# A nanobody against CHCHD7, side chain by side chain

Our starting design was a nanobody of 123 residues, and the modelling could not settle on how it sat against its target. That target was human coiled-coil-helix-coiled-coil-helix domain-containing protein 7, or CHCHD7.

Here is the target: MPSVTQRLRDPDINPCLSESDASTRCLDENNYDRERCSTYFLRYKNCRRFWNSIVMQRRKNGVKPFMPTAAERDEILRAVGNMPY

And here is the starting nanobody: EVQLVESGGGLVQPGRSLTLSCAASGFTFSSYAMGWYRQAPGKQRELVAAIYSGSTLYADSVKGRFTISRDNAKNSIYLQMNSLRPEDTALYYCAKPEYNWATYRDEMGMQYWGQGTQVTVSS

Co-folded model of the target and the binder:
């Protein structure tokens, strides 16, 4: 049976897992000195902002699921060309 | 306006129990994950427990002693704290993430915080 931790790490539910992990790793490696990790926090914040904008567009247009699956997100990022976060 | 109001903190002896409550308003409560965090003096704020659609997550240090629950009709979450230890002394915060699709693991995804309720466990 999948644990709560495994559900929270489901890529179809959470688009920003890599960015969250990178932020946590930075804190762990730098004795929780948050100033040294500001670039990682910004990238994670921008990731959440970007995918929320996509969710809002899909909700407005009636496209489900509102949060794209991992496969759909890969296609969206490929179409954008440059990493938006 | 989003408001989160914690209550139920106090001074208790080790081994005793305490129940914290968090009343929420200003958003569609049932569609969001919710969490309890705590911060002891001189330490980082840490996740204690989170709840989403009936699934729960606990910090290792509190597993088996603390239970998070929610009541969507009352727009509230609760933290039942049993077998309290001095290391549980902290300011306890209720938190709500930025987006209803966001999941709970880290403080960086939380946008709204309550003022906190103090729990002091003293022998």
């Amino acid at each position: 049976m999948p644990s709560v931790t495994q559900r929270l790490r489901d890529p179809d539910i959470n688009p920003c897992l890599s960015e969250s992990d990178a932020s946590t790793r930075c804190l762990d490696e730098n004795n929780y000195d948050r100033e040294r990790c500001s670039t990682y926090f910004l990238r994670y914040k921008n990731c959440r902002r970007f995918w929320n904008s996509i969710v809002m567009q899909r909700r407005k247009n009636g496209v489900k699921p509102f949060m794209p699956t991992a496969a759909e997100r890969d296609e969206i990022l490929r179409a954008v060309g440059n990493m938006p976060y | 306006e989003v408001q989160l109001v914690e209550s139920g903190g106090g001074l208790v002896q080790p081994g005793r129990s305490l129940t914290l409550s968090c009343a929420a308003s200003g958003f569609t409560f049932s569609s969001y994950a919710m969490g309890w965090y705590r911060q002891a003096p001189g330490k980082q704020r840490e996740l204690v427990a989170a709840i989403y659609s009936g699934s729960t997550l606990y910090a290792d240090s509190v597993k088996g002693r603390f239970t998070i629950s929610r009541d969507n009709a009352k727009n509230s979450i609760y933290l039942q704290m049993n077998s309290l230890r001095p290391e549980d002394t902290a300011l306890y915060y209720c938190a709500k993430p930025e987006y209803n699709w966001a999941t709970y693991r880290d403080e960086m995804g939380m946008q709204y915080w309550g003022q906190g309720t103090q729990v002091t466990v003293s022998s």

Every structure I describe, and every gain, loss or tie, is a computational estimate rather than a measurement. Residues are numbered sequentially along each chain, without an antibody numbering scheme. Each variant was built on the best design up to that point, which I will call the parent sequence.

## The binder's CDR3 and CDR2 loops

Let us begin with W101T+M108I, both in CDR3, the nanobody's third binding loop. The sequence containing this pair was predicted to bind the target more loosely than the start. A large aromatic ring gave way to a small polar group, and a flexible methionine to a branched isoleucine. Neither design had a reliable position on the target, so I have no contacts with which to explain the loss.

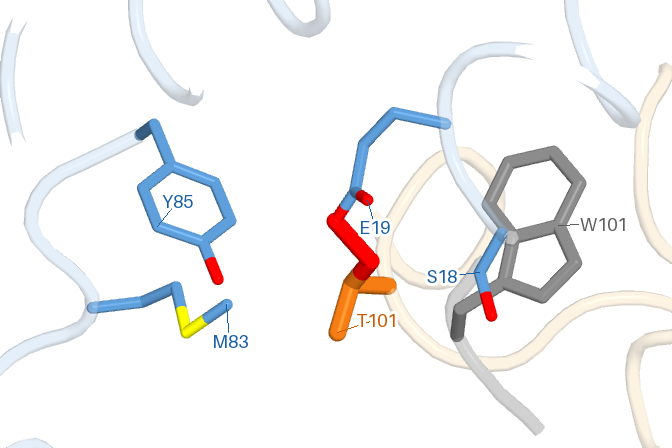
W101T, with the old binder laid onto the new pose, showing the old side chain in gray, the new one in orange, and target residues Ser18, Glu19, Met83 and Tyr85 in blue. Here and below, any dashes link polar atoms that lie close in one sampled model; the description keeps to bonds found in a majority of the models.

Next came M108R alone, and my guess from the predictions is that it weakened binding. This mutation put a positive charge where CDR3 had carried a hydrophobic side chain. The binder's placement was uncertain both before and after, so any dislike of charge at this position was only a possibility. The starting design remained the parent sequence.

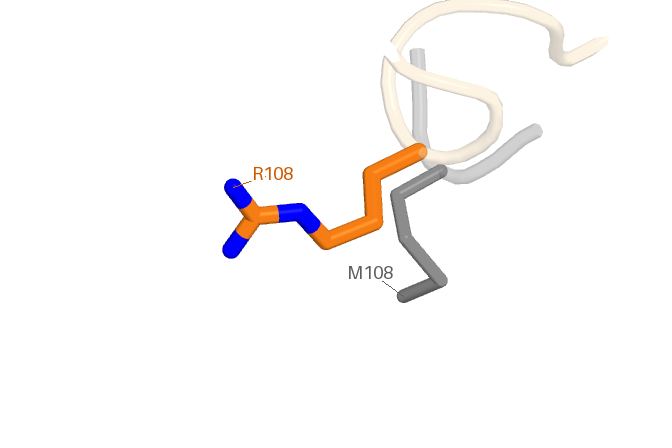
M108R, with the old binder laid onto the new pose and no target residue near enough to be drawn.

Y52K+N100W was likely a setback. It exchanged an aromatic residue in CDR2 for a lysine, and a small amide in CDR3 for a bulky tryptophan. Once more there was no dependable interface to inspect, and I could not assign the loss to either mutation. Neither was kept.

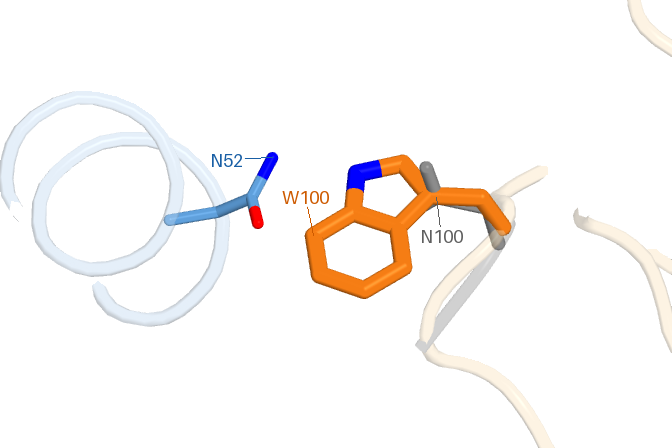
N100W near target Asn52, with the old binder laid onto the new pose.

The M108L+Q111D variant was computed to be a far stronger binder than the parent sequence. Where there had been no settled arrangement, there was now a well-defined complex. In CDR3, Leu108 nestled against Ser23, Leu27, Phe41 and Tyr44 on the target's helices, while Asp111 formed a salt bridge with target Arg48.

Both contacts made chemical sense. Leucine is hydrophobic like methionine but has less flexibility to lose when it settles onto a largely nonpolar patch. Aspartate offers an arginine the full negative charge that glutamine lacks. Since the mutations arrived together, I cannot divide the credit, and both went into the new parent sequence.

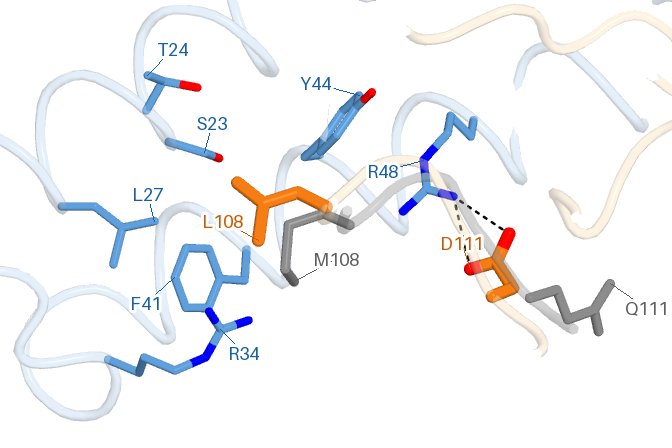
M108L+Q111D, with target residues Ser23, Thr24, Leu27, Arg34, Phe41, Tyr44 and Arg48.

## Around the target's Arg34 and Arg48

E107F likely made the nanobody a far looser binder than its new parent. Glu107, in CDR3, had formed a salt bridge with Arg34 on a target helix. With phenylalanine there, the binder could no longer be placed with confidence. A nonpolar ring cannot supply that charge pairing, and I infer that the bridge helped hold the loop in position, although the added bulk may also have mattered. Glu107 stayed.

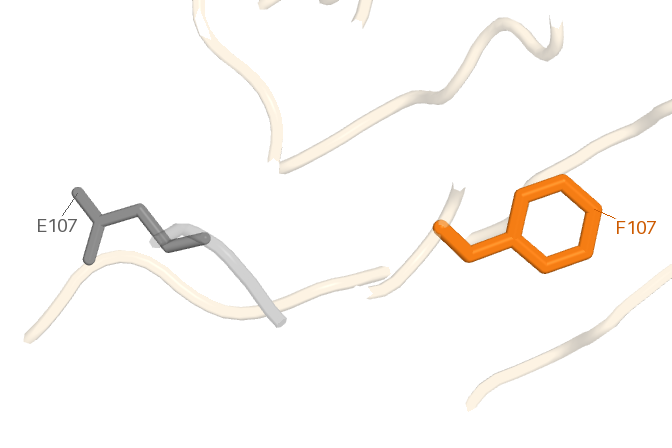
E107F, with the old binder superimposed on the new pose and no target residue within drawing distance.

Under E107M+D111Q, the predicted affinity moved sharply downward. In the parent sequence, these two acidic residues had paired with target Arg34 and Arg48, respectively. Both replacements were neutral, and the defined binding arrangement disappeared. Leu108 was still present, so it was evidently insufficient to hold this variant in place. However, changing position 107 alone had already been very costly, so this result did not tell us what Asp111 was worth by itself. The parent sequence stood.

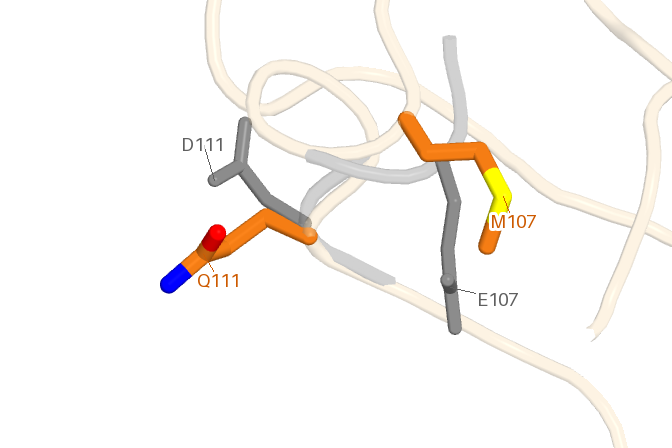
E107M+D111Q, with the old binder laid onto the new pose and no target residue close enough to appear.

## Along the target's helix from Arg48 to Arg59

The sequence containing Y99W bound the target far more loosely in the predictions. The binder's Tyr99, early in CDR3, had rested against target Arg48, Arg49 and Asn52, whereas the tryptophan variant gave no trustworthy complex. Notice that an aromatic swap need not be a mild one. Tryptophan is wider and lacks tyrosine's hydroxyl, and it may have been the wrong shape for this stretch of helix. Tyr99 was retained.

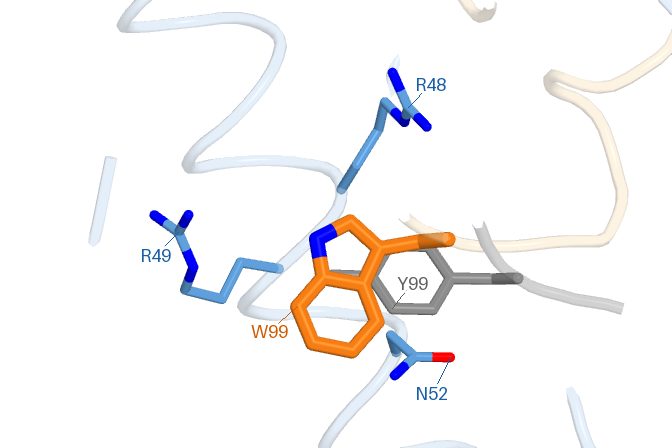
Y99W, with target residues Arg48, Arg49 and Asn52.

One residue along was N100D, and my guess, going by the computation, is that it strengthened binding. The binder's Asn100 had only grazed target Arg59, but Asp100 formed a salt bridge with it. Asparagine and aspartate are almost the same size and shape, which made this an unusually clean comparison. The gain probably came from adding a negative charge beside a positive partner that was already within reach. N100D joined the parent sequence.

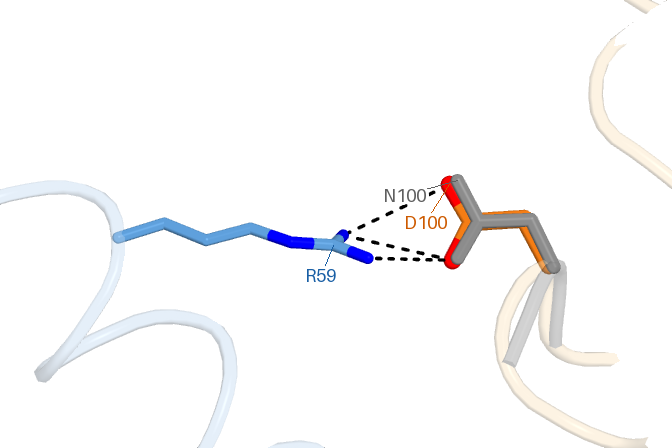
N100D, with target residue Arg59.

## The target's N-terminal helix and the surface near Tyr44

S55Q was likely a wash. In CDR2, Ser55 had made a hydrogen bond to target Arg7, and the longer glutamine lay against target Val4 instead. Elsewhere, the binder's Thr103 picked up a hydrogen bond to target Asn14. Perhaps the gains and losses cancelled, or perhaps none of these contacts counted for much. The parent sequence kept its serine.

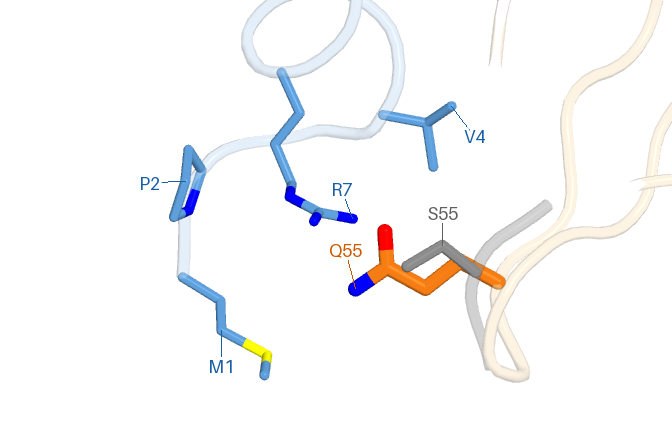
S55Q, with target residues Met1, Pro2, Val4 and Arg7.

The G109V variant was modelled as a far weaker binder than the parent sequence. Gly109, in CDR3, had made only glancing contact with target Tyr44 and Arg48, yet valine left the whole binding arrangement uncertain. Why might so slight a contact matter? Glycine fits tight spaces and allows backbone angles that are difficult for a branched residue. Lying between Leu108 and Asp111, it may have let the loop present both to the target. The mutation was dropped.

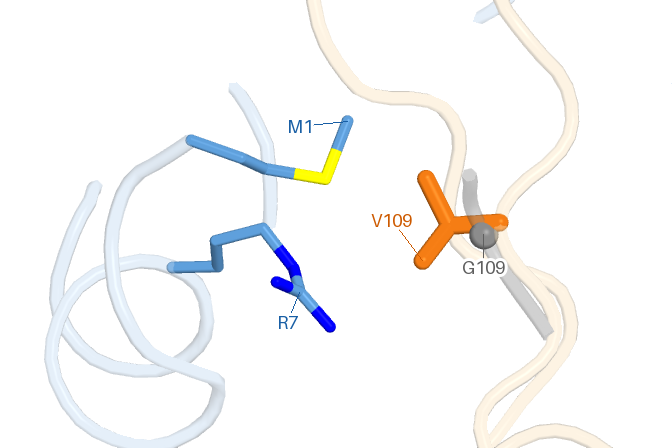
G109V, with the old binder laid onto the new pose and target residues Met1 and Arg7 drawn.

R105F likely made the nanobody a tighter binder than the parent sequence. Arg105, in CDR3, had leaned on target Leu8 while holding its positive charge close to target Arg9. Phenylalanine kept the leucine contact, and plausibly helped by removing the repulsion and offering a more hydrophobic surface.

Its neighbours in the binder gained contacts too: Thr103 hydrogen-bonded to target Asn14, Tyr104 met target Cys16, and Asp106 pressed against target Tyr44. The Thr103 bond had also appeared with S55Q, without a net benefit, so I would hesitate to credit it. R105F was carried forward.

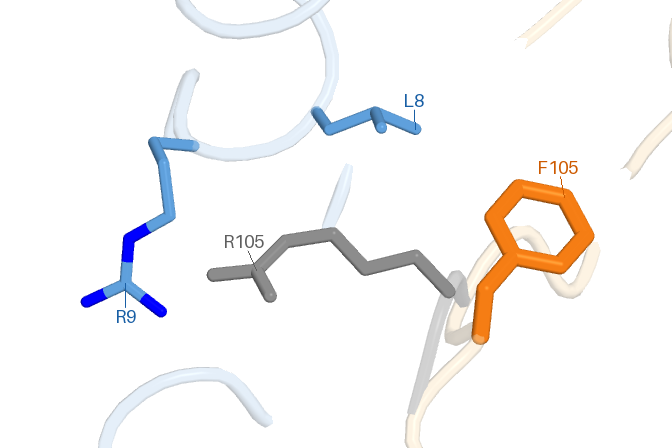
R105F, with target residues Leu8 and Arg9.

## From the edges of the interface to the middle of CDR3

Under D100Q+E107I, the computed affinity fell a long way. The binder lost its salt bridges to target Arg59 and Arg34. Its Gln100 merely brushed target Asn52 and Met56, and its Ile107 found no consistent partner.

The whole nanobody also shifted. Its Trp101 lost contact with target Pro15 and Arg48, and its Tyr52 left target Leu8 and hydrogen-bonded to Arg7. Binder residues Leu47 and Leu57 came to rest on target Leu8 and Arg7, respectively, but these new contacts apparently did not compensate. The result fitted the idea that the acidic residues held the binder in register, without separating their roles. Neither mutation was kept.

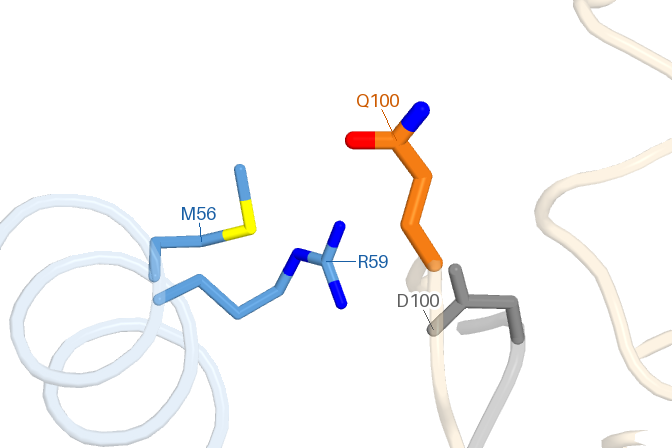
D100Q, with target residues Met56 and Arg59.

The sequence containing Y52M was predicted to bind with essentially unchanged tightness. In CDR2, Tyr52 had touched target Val4 and Leu8, while methionine reached only Val4. This suggested that the ring and its contact with Leu8 were dispensable, at least with another hydrophobic group in their place. With no clear gain, the parent sequence stayed as it was.

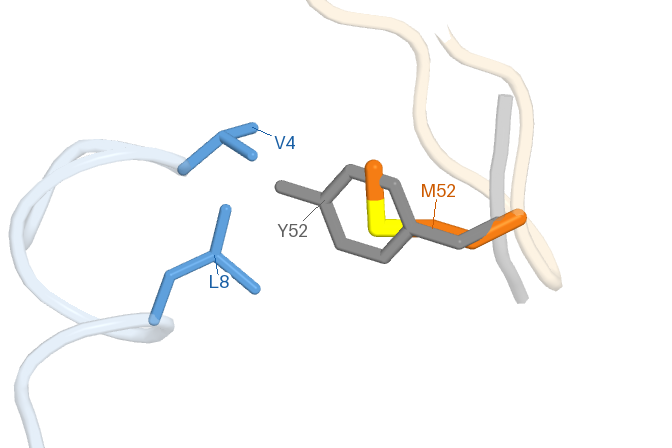
Y52M, with target residues Val4 and Leu8.

For Y104F+D106W, my guess from the modelling is that binding weakened greatly. The binder's Tyr104 had lain among target Asn14, Cys16, Tyr44 and Arg48, with a hydrogen bond to the Cys16 backbone. Its Asp106 had hydrogen-bonded to target Ser20 and Tyr44. Those bonds vanished, leaving Phe104 against target Ser20 and Trp106 against target Thr24 and Leu27.

The changes spread further. The binder's Thr103 lost its bond to target Asn14, its Leu108 parted from target Tyr44, and its Tyr52 traded target Leu8 for a hydrogen bond to Arg7. Removing the hydroxyl, replacing a small acid with a large ring, or both could have disturbed the loop's fit. The pair was set aside.

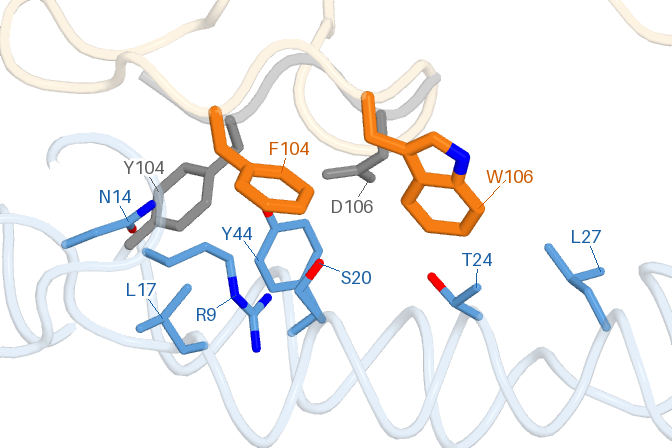
Y104F+D106W, with target residues Arg9, Asn14, Leu17, Ser20, Thr24, Leu27 and Tyr44.

## The interface as a whole

The best design overall carried N100D+R105F+M108L+Q111D. It had a confidently modelled interface and was predicted to bind far better than the start.

Here is its sequence: EVQLVESGGGLVQPGRSLTLSCAASGFTFSSYAMGWYRQAPGKQRELVAAIYSGSTLYADSVKGRFTISRDNAKNSIYLQMNSLRPEDTALYYCAKPEYDWATYFDELGMDYWGQGTQVTVSS

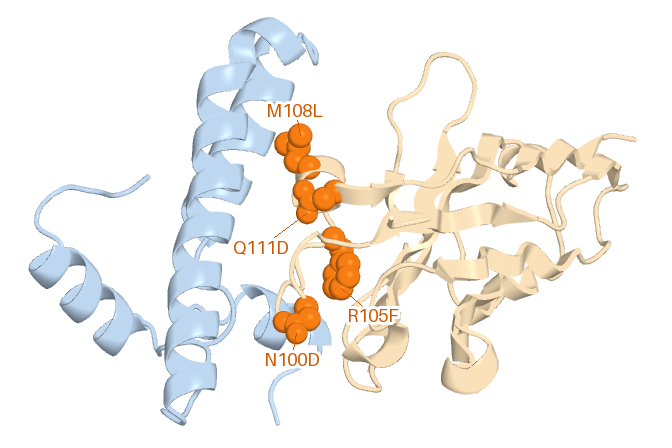
The whole final complex, with the target in pale blue, the binder in pale orange, and the side chains that differ from the start as orange spheres.

So what did CHCHD7 want from a binder? The predictions favored an interface carried by CDR3, with acidic side chains facing the target's arginines: Asp100 at Arg59, Glu107 at Arg34 and Asp111 at Arg48. Between them, they favored hydrophobic residues, with Phe105 on target Leu8 and, as part of a paired change, Leu108 on target Phe41 and Tyr44.

The favored design also kept Tyr99 along the target's helix and Trp101 across a broad surface including target Pro15, Trp51, Val55 and Met67, while the binder's Tyr104 and Asp106 supplied hydrogen bonds. The case for Trp101, Tyr104 and Asp106 rested on contacts and double mutations only. In CDR2, positions 52 and 55 each tolerated the single substitution tried.

The predictions argued against neutralizing the loop's acids, placing a positive charge beside target Arg9, enlarging the binder's Tyr99 or Gly109, and trading its central hydrogen bonds for hydrophobic bulk.